# A nanobody against a cupredoxin family protein from Deefgea

Our target is a cupredoxin family protein from Deefgea: MLTKLSKLVLAFSGLVVSTCVWSSGSHHAHDPMGEPAKTTTRTISIRMSDTMRYTPNVIQIKRGEAVTLAFKNEGQLKHEAVLGQLDELKKHAELMKMHPDMEHDDPKSISAKAGETALMKWKFTKAGTFYIACLKPGHFEAGMRAQIVVK

Our starting nanobody, numbered sequentially along its chain, is: QVQLVESGGGLVQAGGSLRLSCAASESIFSLDYVGWFRQAPGPEREFVATIDPDSGSKYYRNSVKGRFTISRDNAKNTVYLQMNNMKPEDTAVYYCAAILLIYGPRPRFLYYWGQGTQVTVSS

Folding the sequences together gives this model.
């Protein structure tokens, strides 16, 4: 309860970002993992397969690093990569089963059709273990997730 | 206990636009999702769009992505659905929904619904 109210205060700081009139968007300073990035210093290639796997499935990142995660879909099914904390991703995976035609529209997510490469650019400002997961119905439960370890 | 009041429905020509509003009686930040569903003649309400009020993440039915935009006004506890380039198949009763995750060994969602507002798209 209290934690959700704390996030409301972040949205109120519109005057601090008065040059940036946007609802939470890019309000990167308060994301528990970091913020979207425009420029990055390295690219990490991640393959997605119809066996419901990311390769590699553990990614090491230094705290403060801005990276490009390049997801290549080598399968025939459409796949996603959604960046988040594990409990958040579990919640979203359950909602996707109820509403399987749901699509994400934010900088913490990408989707890729068969053969496509999709890019996510993110600066990881907080140490911890975070996750990438495919939230197409059933894919998370089949093991389609990877760890993002930020030290 | 959240109460939801929709407004903004009506008649629109194909290709036109409407904006729906949903005012919540309580802070939307205590909810897991707030969004819009619709029901045409037929058995099921279908998902249209939802927003996670904490993160601001937005989710759309694939047939409306690029045409519809969900947004929020935190100060007014209000969620909006901007519907552009409307098509006859968008004709439906549109419901605002508040969605709360019930944690436990098997997570469940509770849905709280508004009264609905009719949207009709004429050709």
């Amino acid at each position: 309860m209290l934690t959700k109210l704390s996030k409301l205060v972040l949205a109120f700081s519109g005057l601090v970002v008065s040059t940036c009139v946007w609802s939470s968007g890019s309000h990167h300073a308060h994301d528990p993992m970091g913020e979207p990035a425009k420029t990055t210093t390295r690219t990490i290639s991640i393959r997605m397969s119809d066996t419901m796997r990311y390769t590699p499935n553990v990614i090491q990142i230094k705290r403060g690093e801005a990276v490009t995660l390049a997801f290549k879909n080598e399968g025939q099914l459409k796949h996603e990569a959604v960046l988040g904390q594990l409990d958040e991703l579990k919640k979203h995976a359950e909602l996707m089963k109820m509403h399987p035609d749901m699509e994400h529209d934010d900088p913490k997510s990408i989707s890729a059709k068969a053969g496509e490469t999709a890019l996510m650019k993110w600066k990881f400002t907080k140490a911890g273990t975070f996750y990438i997961a495919c939230l197409k119905p059933g894919h998370f439960e089949a093991g389609m997730r990877a760890q993002i370890v930020v030290k | 206990q959240v109460q939801l009041v929709e407004s903004g429905g009506g008649l629109v020509q194909a290709g036109g636009s409407l904006r729906l509003s949903c005012a919540a009686s309580e802070s939307i930040f205590s909810l897991d999702y707030v969004g819009w569903f619709r029901q045409a003649p037929g058995p099921e309400r279908e998902f249209v769009a939802t927003i996670d009020p904490d993160s601001g993440s937005k989710y759309y039915r694939n047939s409306v992505k690029g045409r519809f935009t969900i947004s929020r006004d935190n100060a007014k506890n209000t969620v909006y659905l901007q519907m552009n380039n409307m098509k006859p198949e968008d004709t439906a009763v549109y419901y605002c929904a508040a969605i709360l995750l019930i944690y436990g060994p098997r997570p469940r969602f509770l849905y709280y619904w508004g009264q609905g507002t009719q949207v009709t798209v004429s050709s």

Every structure and binding outcome we discuss is computed, and none is measured.

## The binder's loops and the target's helical face

We begin with two binder mutations, Asp32 to Tyr in CDR1 and Tyr103 to Phe in CDR3. Swapping them in is predicted to make a weaker binder. Asp32 forms a salt bridge with target Lys91, which Tyr103 only grazes. Losing the charge may be the cost, but the variant cannot be placed reliably. We keep the parent sequence, our best so far.

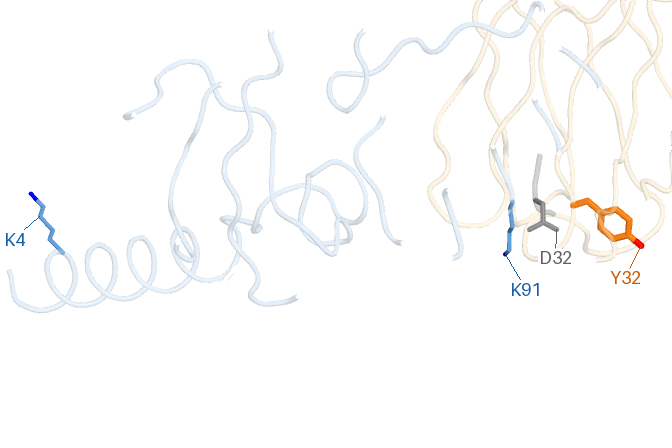
Asp32 to Tyr, with the old side chain gray, the new one orange, and target Lys4 and Lys91 blue. Only one of the repeated predictions is pictured each time, with dashes for its possible hydrogen bonds; the text follows the consensus of the predictions, so the two can differ.

Next comes Tyr59 to Ile in CDR2, which shows a predicted loss of affinity compared with the parent sequence. The tyrosine lies against target His92, Met102 and His104, and a short, branched isoleucine may fit that surface poorly.

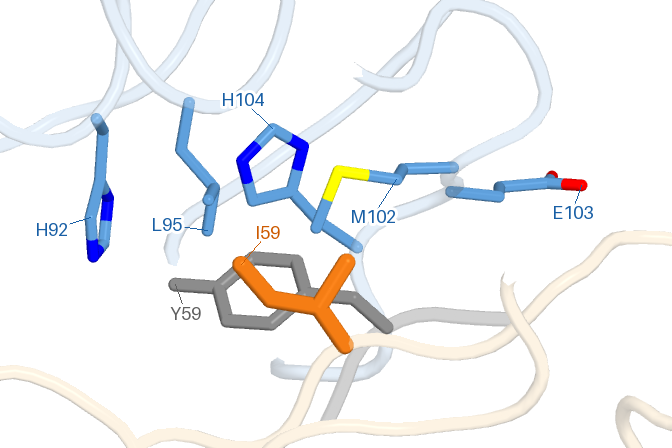
Tyr59 to Ile, with target His92, Met102 and His104.

After Asp52 to Thr in CDR2 and Phe109 to Tyr in CDR3, the modelled binder holds on more loosely. Asp52 pairs with target Lys91, despite the like charge of target Glu88 nearby, while Phe109 rests on target Glu94 and Leu95. Either the lost charge or the added hydroxyl could be responsible.

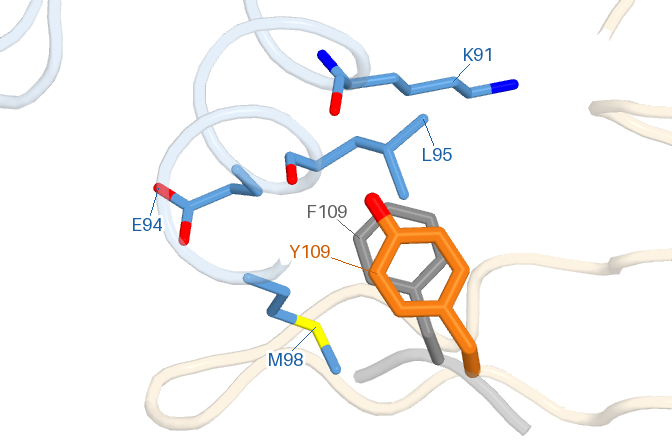
Phe109 to Tyr, with target Lys91, Glu94, Leu95 and Met98.

Now pair Phe109 to Tyr with Phe29 to Ile in CDR1, and the prediction is a weaker binder. Phe29 normally touches target Leu8. The repeated loss casts suspicion on Tyr109, although neither step tests it alone.

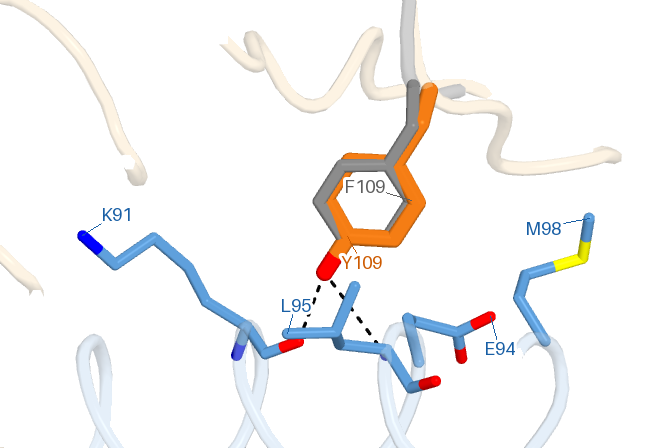
Phe109 to Tyr, beside target Glu94 and Leu95.

Compared with the parent sequence, the binder carrying Leu31 to Asp in CDR1 and Asp54 to Tyr in CDR2 loses predicted affinity. Leu31 has no consistent partner and Asp54 only brushes target Lys7, so the contacts do not explain this result.

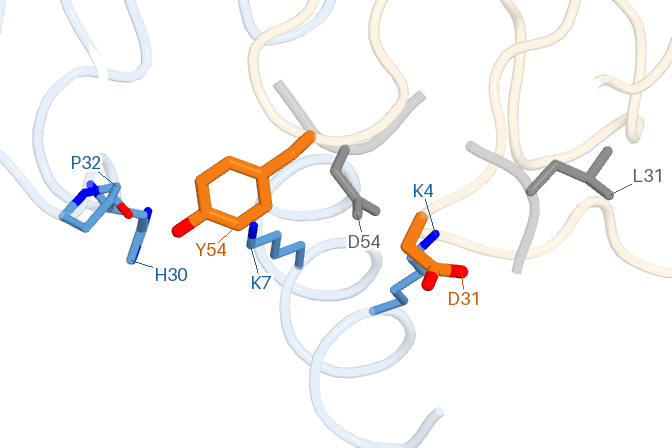
Leu31 to Asp and Asp54 to Tyr, overlaid on the parent's pose, with target Lys4, Lys7, His30 and Pro32.

After Phe109 to Leu alone, the computed grip is looser. Leucine is still hydrophobic, so we might infer that target Glu94 and Leu95 are better served by the broad, flat face of phenylalanine.

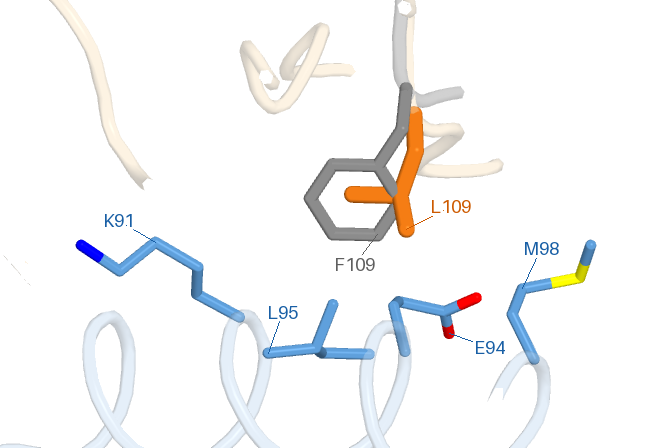
Phe109 to Leu, with target Glu94, Leu95 and Met98.

Swapping in Asp32 to Tyr by itself is expected to weaken binding. We have no trustworthy structure for the variant, but a neutral tyrosine cannot keep the salt bridge to target Lys91, and its bulk may also be unwelcome.

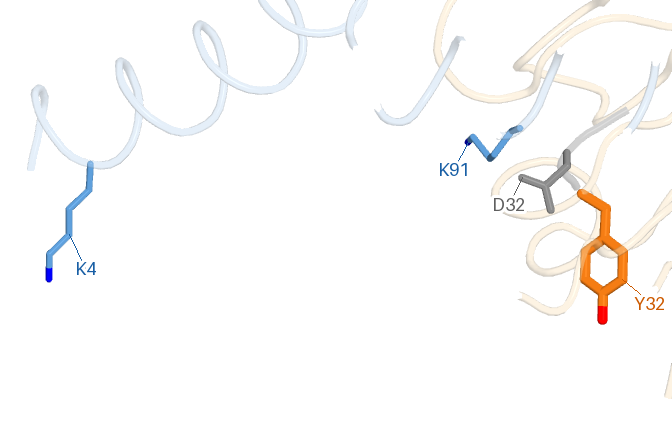
Asp32 to Tyr, with target Lys4 and Lys91.

## CDR2 and the surface around target His92

With Phe29 to Leu and Ser57 to Asp, predicted affinity falls below that of the parent sequence, still our starting design. One mutation removes the ring that touches target Leu8. The other puts an acid where serine skims target Asp106 and Lys108, possibly repelling the aspartate. We cannot separate the effects.

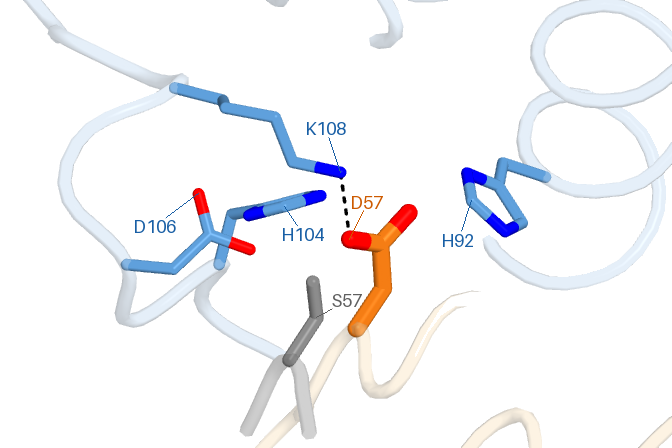
Ser57 to Asp, with target His92, His104, Asp106 and Lys108.

After Ser55 to Asp and Lys58 to Arg, the binder is predicted to hold on more tightly. In the parent, Ser55 has no steady partner and Lys58 makes only glancing contact. Now the pose shifts: Asp55 hydrogen bonds to target His92, though it sits near the acidic target Glu88, and Arg58 pairs backbone to backbone with target Asp105. Either bond may help, and we carry both mutations forward.

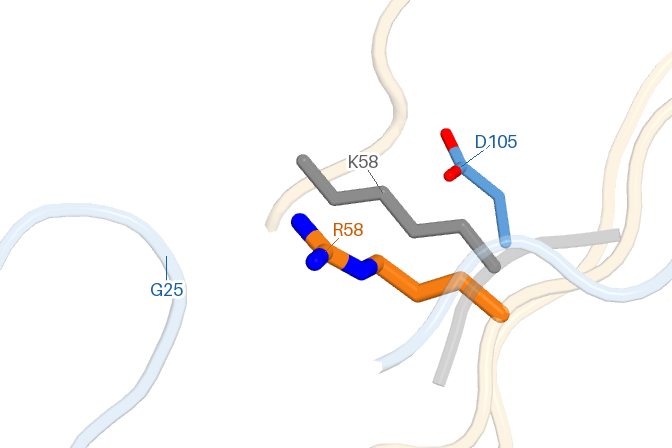
Lys58 to Arg, with target Gly25 and Asp105.

Swapping in Ser57 to Leu gives a stronger binder in the model. Where serine rests only on target His92, leucine also reaches target Val82, His104 and Asp106, probably burying more surface. As the pose adjusts, binder Arg58 trades its backbone bond for a salt bridge with target Asp106. Leu57 joins the parent sequence.

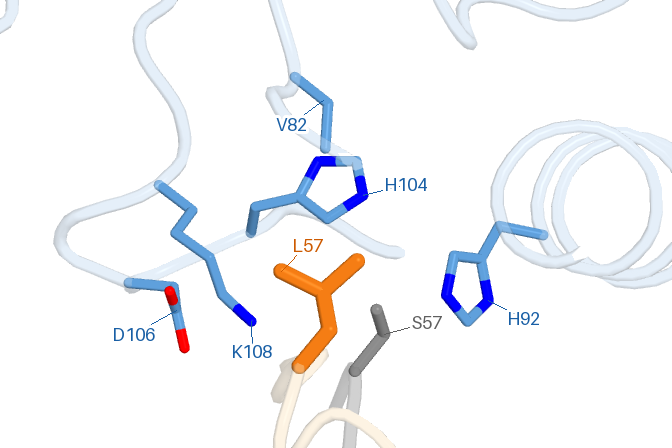
Ser57 to Leu, with target Val82, His92, His104 and Asp106.

## Target Lys91 and the neighboring strand

Relative to this parent, Pro53 to Gln in CDR2 with Leu101 to Glu in CDR3 brings a large predicted loss of affinity. Pro53 hardly meets target Lys7, while Leu101 leans on target Lys91. You might expect glutamate to pair with that lysine, yet no dependable pose emerges. Perhaps nonpolar packing matters more there, or the proline holds CDR2 in shape.

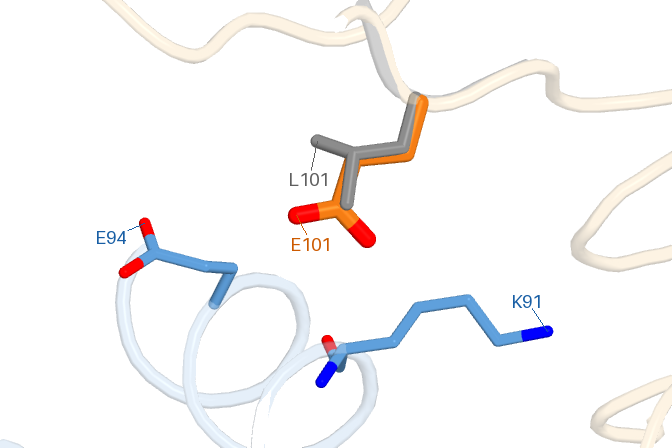
Leu101 to Glu, overlaid on the parent's pose, with target Lys91 and Glu94.

After Asp32 to Lys and Tyr33 to Met in CDR1, the modelled hold is far looser. The first turns a salt bridge with target Lys91 into a likely repulsion. The second removes a ring that lies across target Lys91, His92 and Leu95, along with its hydrogen bonds. The new arrangement is uncertain, and both could contribute.

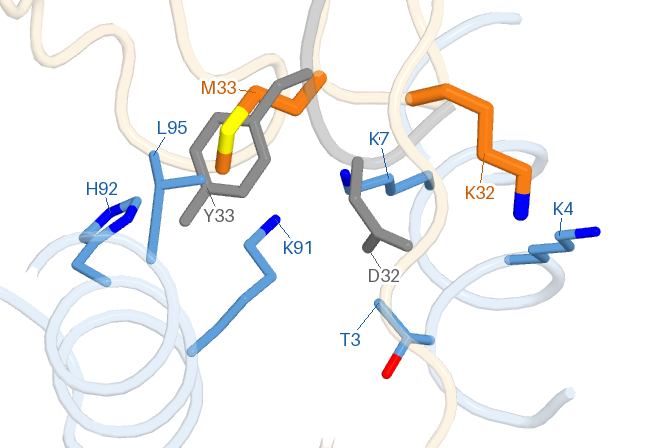
Asp32 to Lys and Tyr33 to Met, overlaid on the parent's pose, with target Lys91, His92 and Leu95.

Swapping in Tyr59 to Ala and Leu101 to Tyr is predicted to make a far stronger binder. Ala59 keeps target Met102 and His104 but gives up His92, Leu95 and Met96. Tyr101, like leucine, lies against target Lys91. The binder resettles, Arg58 regains its backbone bond to target Asp105, and Tyr33 bonds to the backbone of target His92. Alanine may allow a closer seating than tyrosine or isoleucine, or the new ring may cover the lysine better. We keep both.

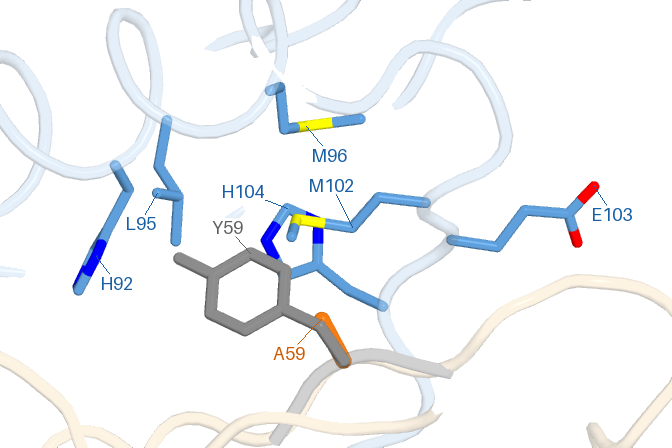
Tyr59 to Ala, with target His92, Met96, Met102 and His104.

Against the updated parent sequence, Tyr33 to Asp with Ala59 to Leu shows a large loss of computed affinity. Leu59 touches more of the target, adding Leu95, Met96 and Glu103, and Asp33 forms a salt bridge to target Lys91. But the ring's packing disappears, and in the shifted pose binder Asp32 loses its own bridge. New contacts, it seems, need not repay the ones they displace.

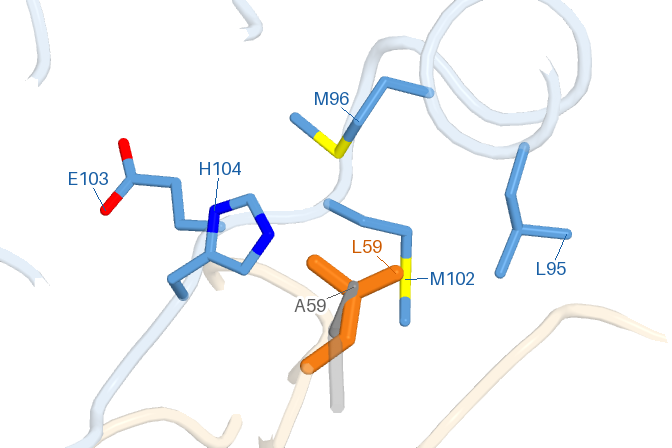
Ala59 to Leu, with target Leu95, Met96, Met102, Glu103 and His104.

## The target's loops and histidines

After the reversal Leu57 to Ser, the binder is expected to hold on more loosely. Serine hydrogen bonds to target Lys108, and binder Asp55 turns from target His92 to that same lysine. These polar contacts apparently cannot replace leucine's packing against target Val82, His92, His104 and Asp106. Leucine stays.

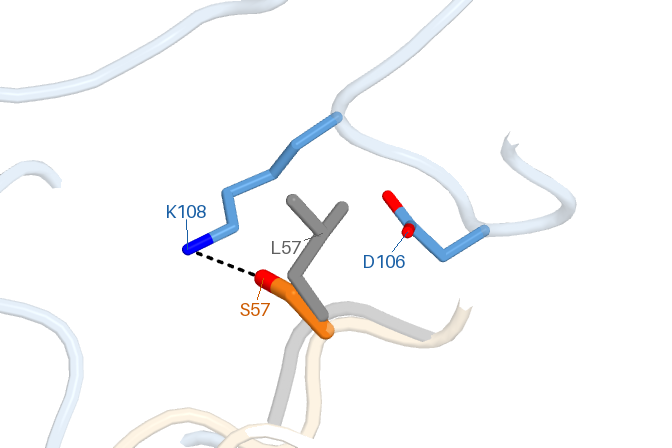
Leu57 to Ser, with the parent overlaid on the new pose beside target Asp106 and Lys108.

Swapping in Arg58 to Tyr and, in CDR3, Tyr111 to Thr leaves a far weaker predicted binder. Tyrosine cannot reproduce arginine's salt bridge to target Asp106, and threonine is probably too short to reach target His99, which Tyr111 both touches and hydrogen bonds. This step cannot tell us which matters more.

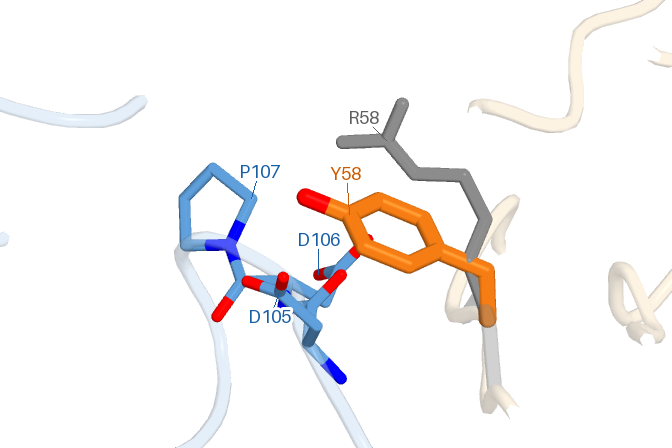
Arg58 to Tyr, overlaid on the parent's pose, with target Asp105, Asp106 and Pro107.

Compared with the parent sequence, the binder carrying Tyr33 to Phe and Tyr111 to Phe shows lower predicted affinity. Each mutation removes a hydroxyl. Phe33 keeps its packing but loses the hydrogen bonds to target His92, while Phe111 leaves target His99 for Met98.

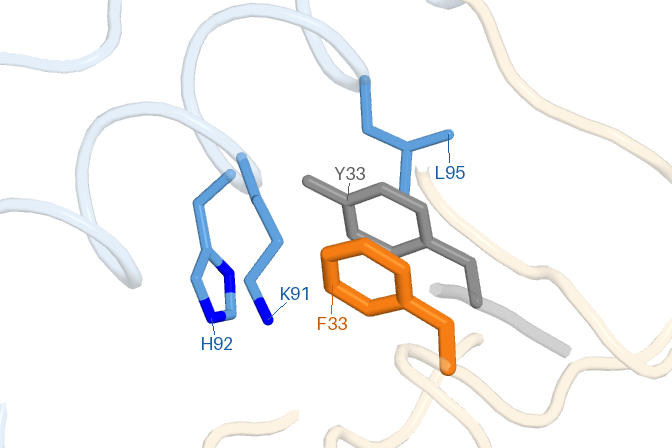
Tyr33 to Phe, with target Lys91, His92 and Leu95.

After Tyr33 to Phe alone, the modelled binder holds on about as tightly as the parent sequence, which we retain. The ring still covers target Lys91, His92 and Leu95, and binder Asp52 picks up a hydrogen bond to that histidine, perhaps compensating. This hydroxyl looks dispensable, pointing to position 111 as the likely source of the previous loss.

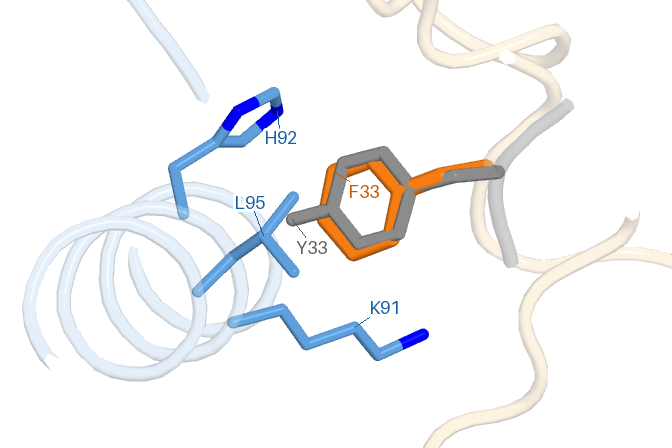
Tyr33 to Phe, beside target Lys91, His92 and Leu95.

## What this target wants

Our best design carries Ser55 to Asp, Ser57 to Leu, Lys58 to Arg, Tyr59 to Ala and Leu101 to Tyr. Its interface is confidently modelled, and it is predicted to bind far better than the start: QVQLVESGGGLVQAGGSLRLSCAASESIFSLDYVGWFRQAPGPEREFVATIDPDDGLRAYRNSVKGRFTISRDNAKNTVYLQMNNMKPEDTAVYYCAAILYIYGPRPRFLYYWGQGTQVTVSS

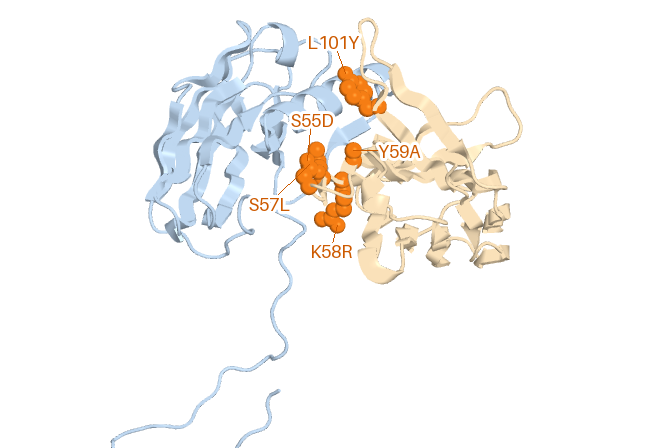
The final complex, with the target pale blue, the binder pale orange, and side chains that differ from the start as orange spheres.

Along the target's helix, the predictions favor surrounding Lys91 with acids and rings: aspartate at binder position 32 and probably 52, tyrosine or phenylalanine at 33, and phenylalanine at 109. They also favor Tyr101 together with a small Ala59, a pair whose contributions remain unseparated.

Toward the target's strand and loops, they favor a hydrophobic leucine at binder position 57, Asp55 together with Arg58, and a Tyr111 whose hydroxyl can reach target His99. The binder's framework, never varied here, takes part too: Phe37 and Phe47 meet target His99, Tyr60 pairs with the backbone of target Glu103, and Arg61 and Lys65 form salt bridges to target Asp101 and Glu103, respectively.

The predictions argue against removing the binder's charge at 32, its rings at 33 and 109, its packing at 57 or its hydroxyl at 111, and against isoleucine or possibly leucine at 59. They also caution against trading a well-packed side chain for a polar one just because a charged partner lies nearby.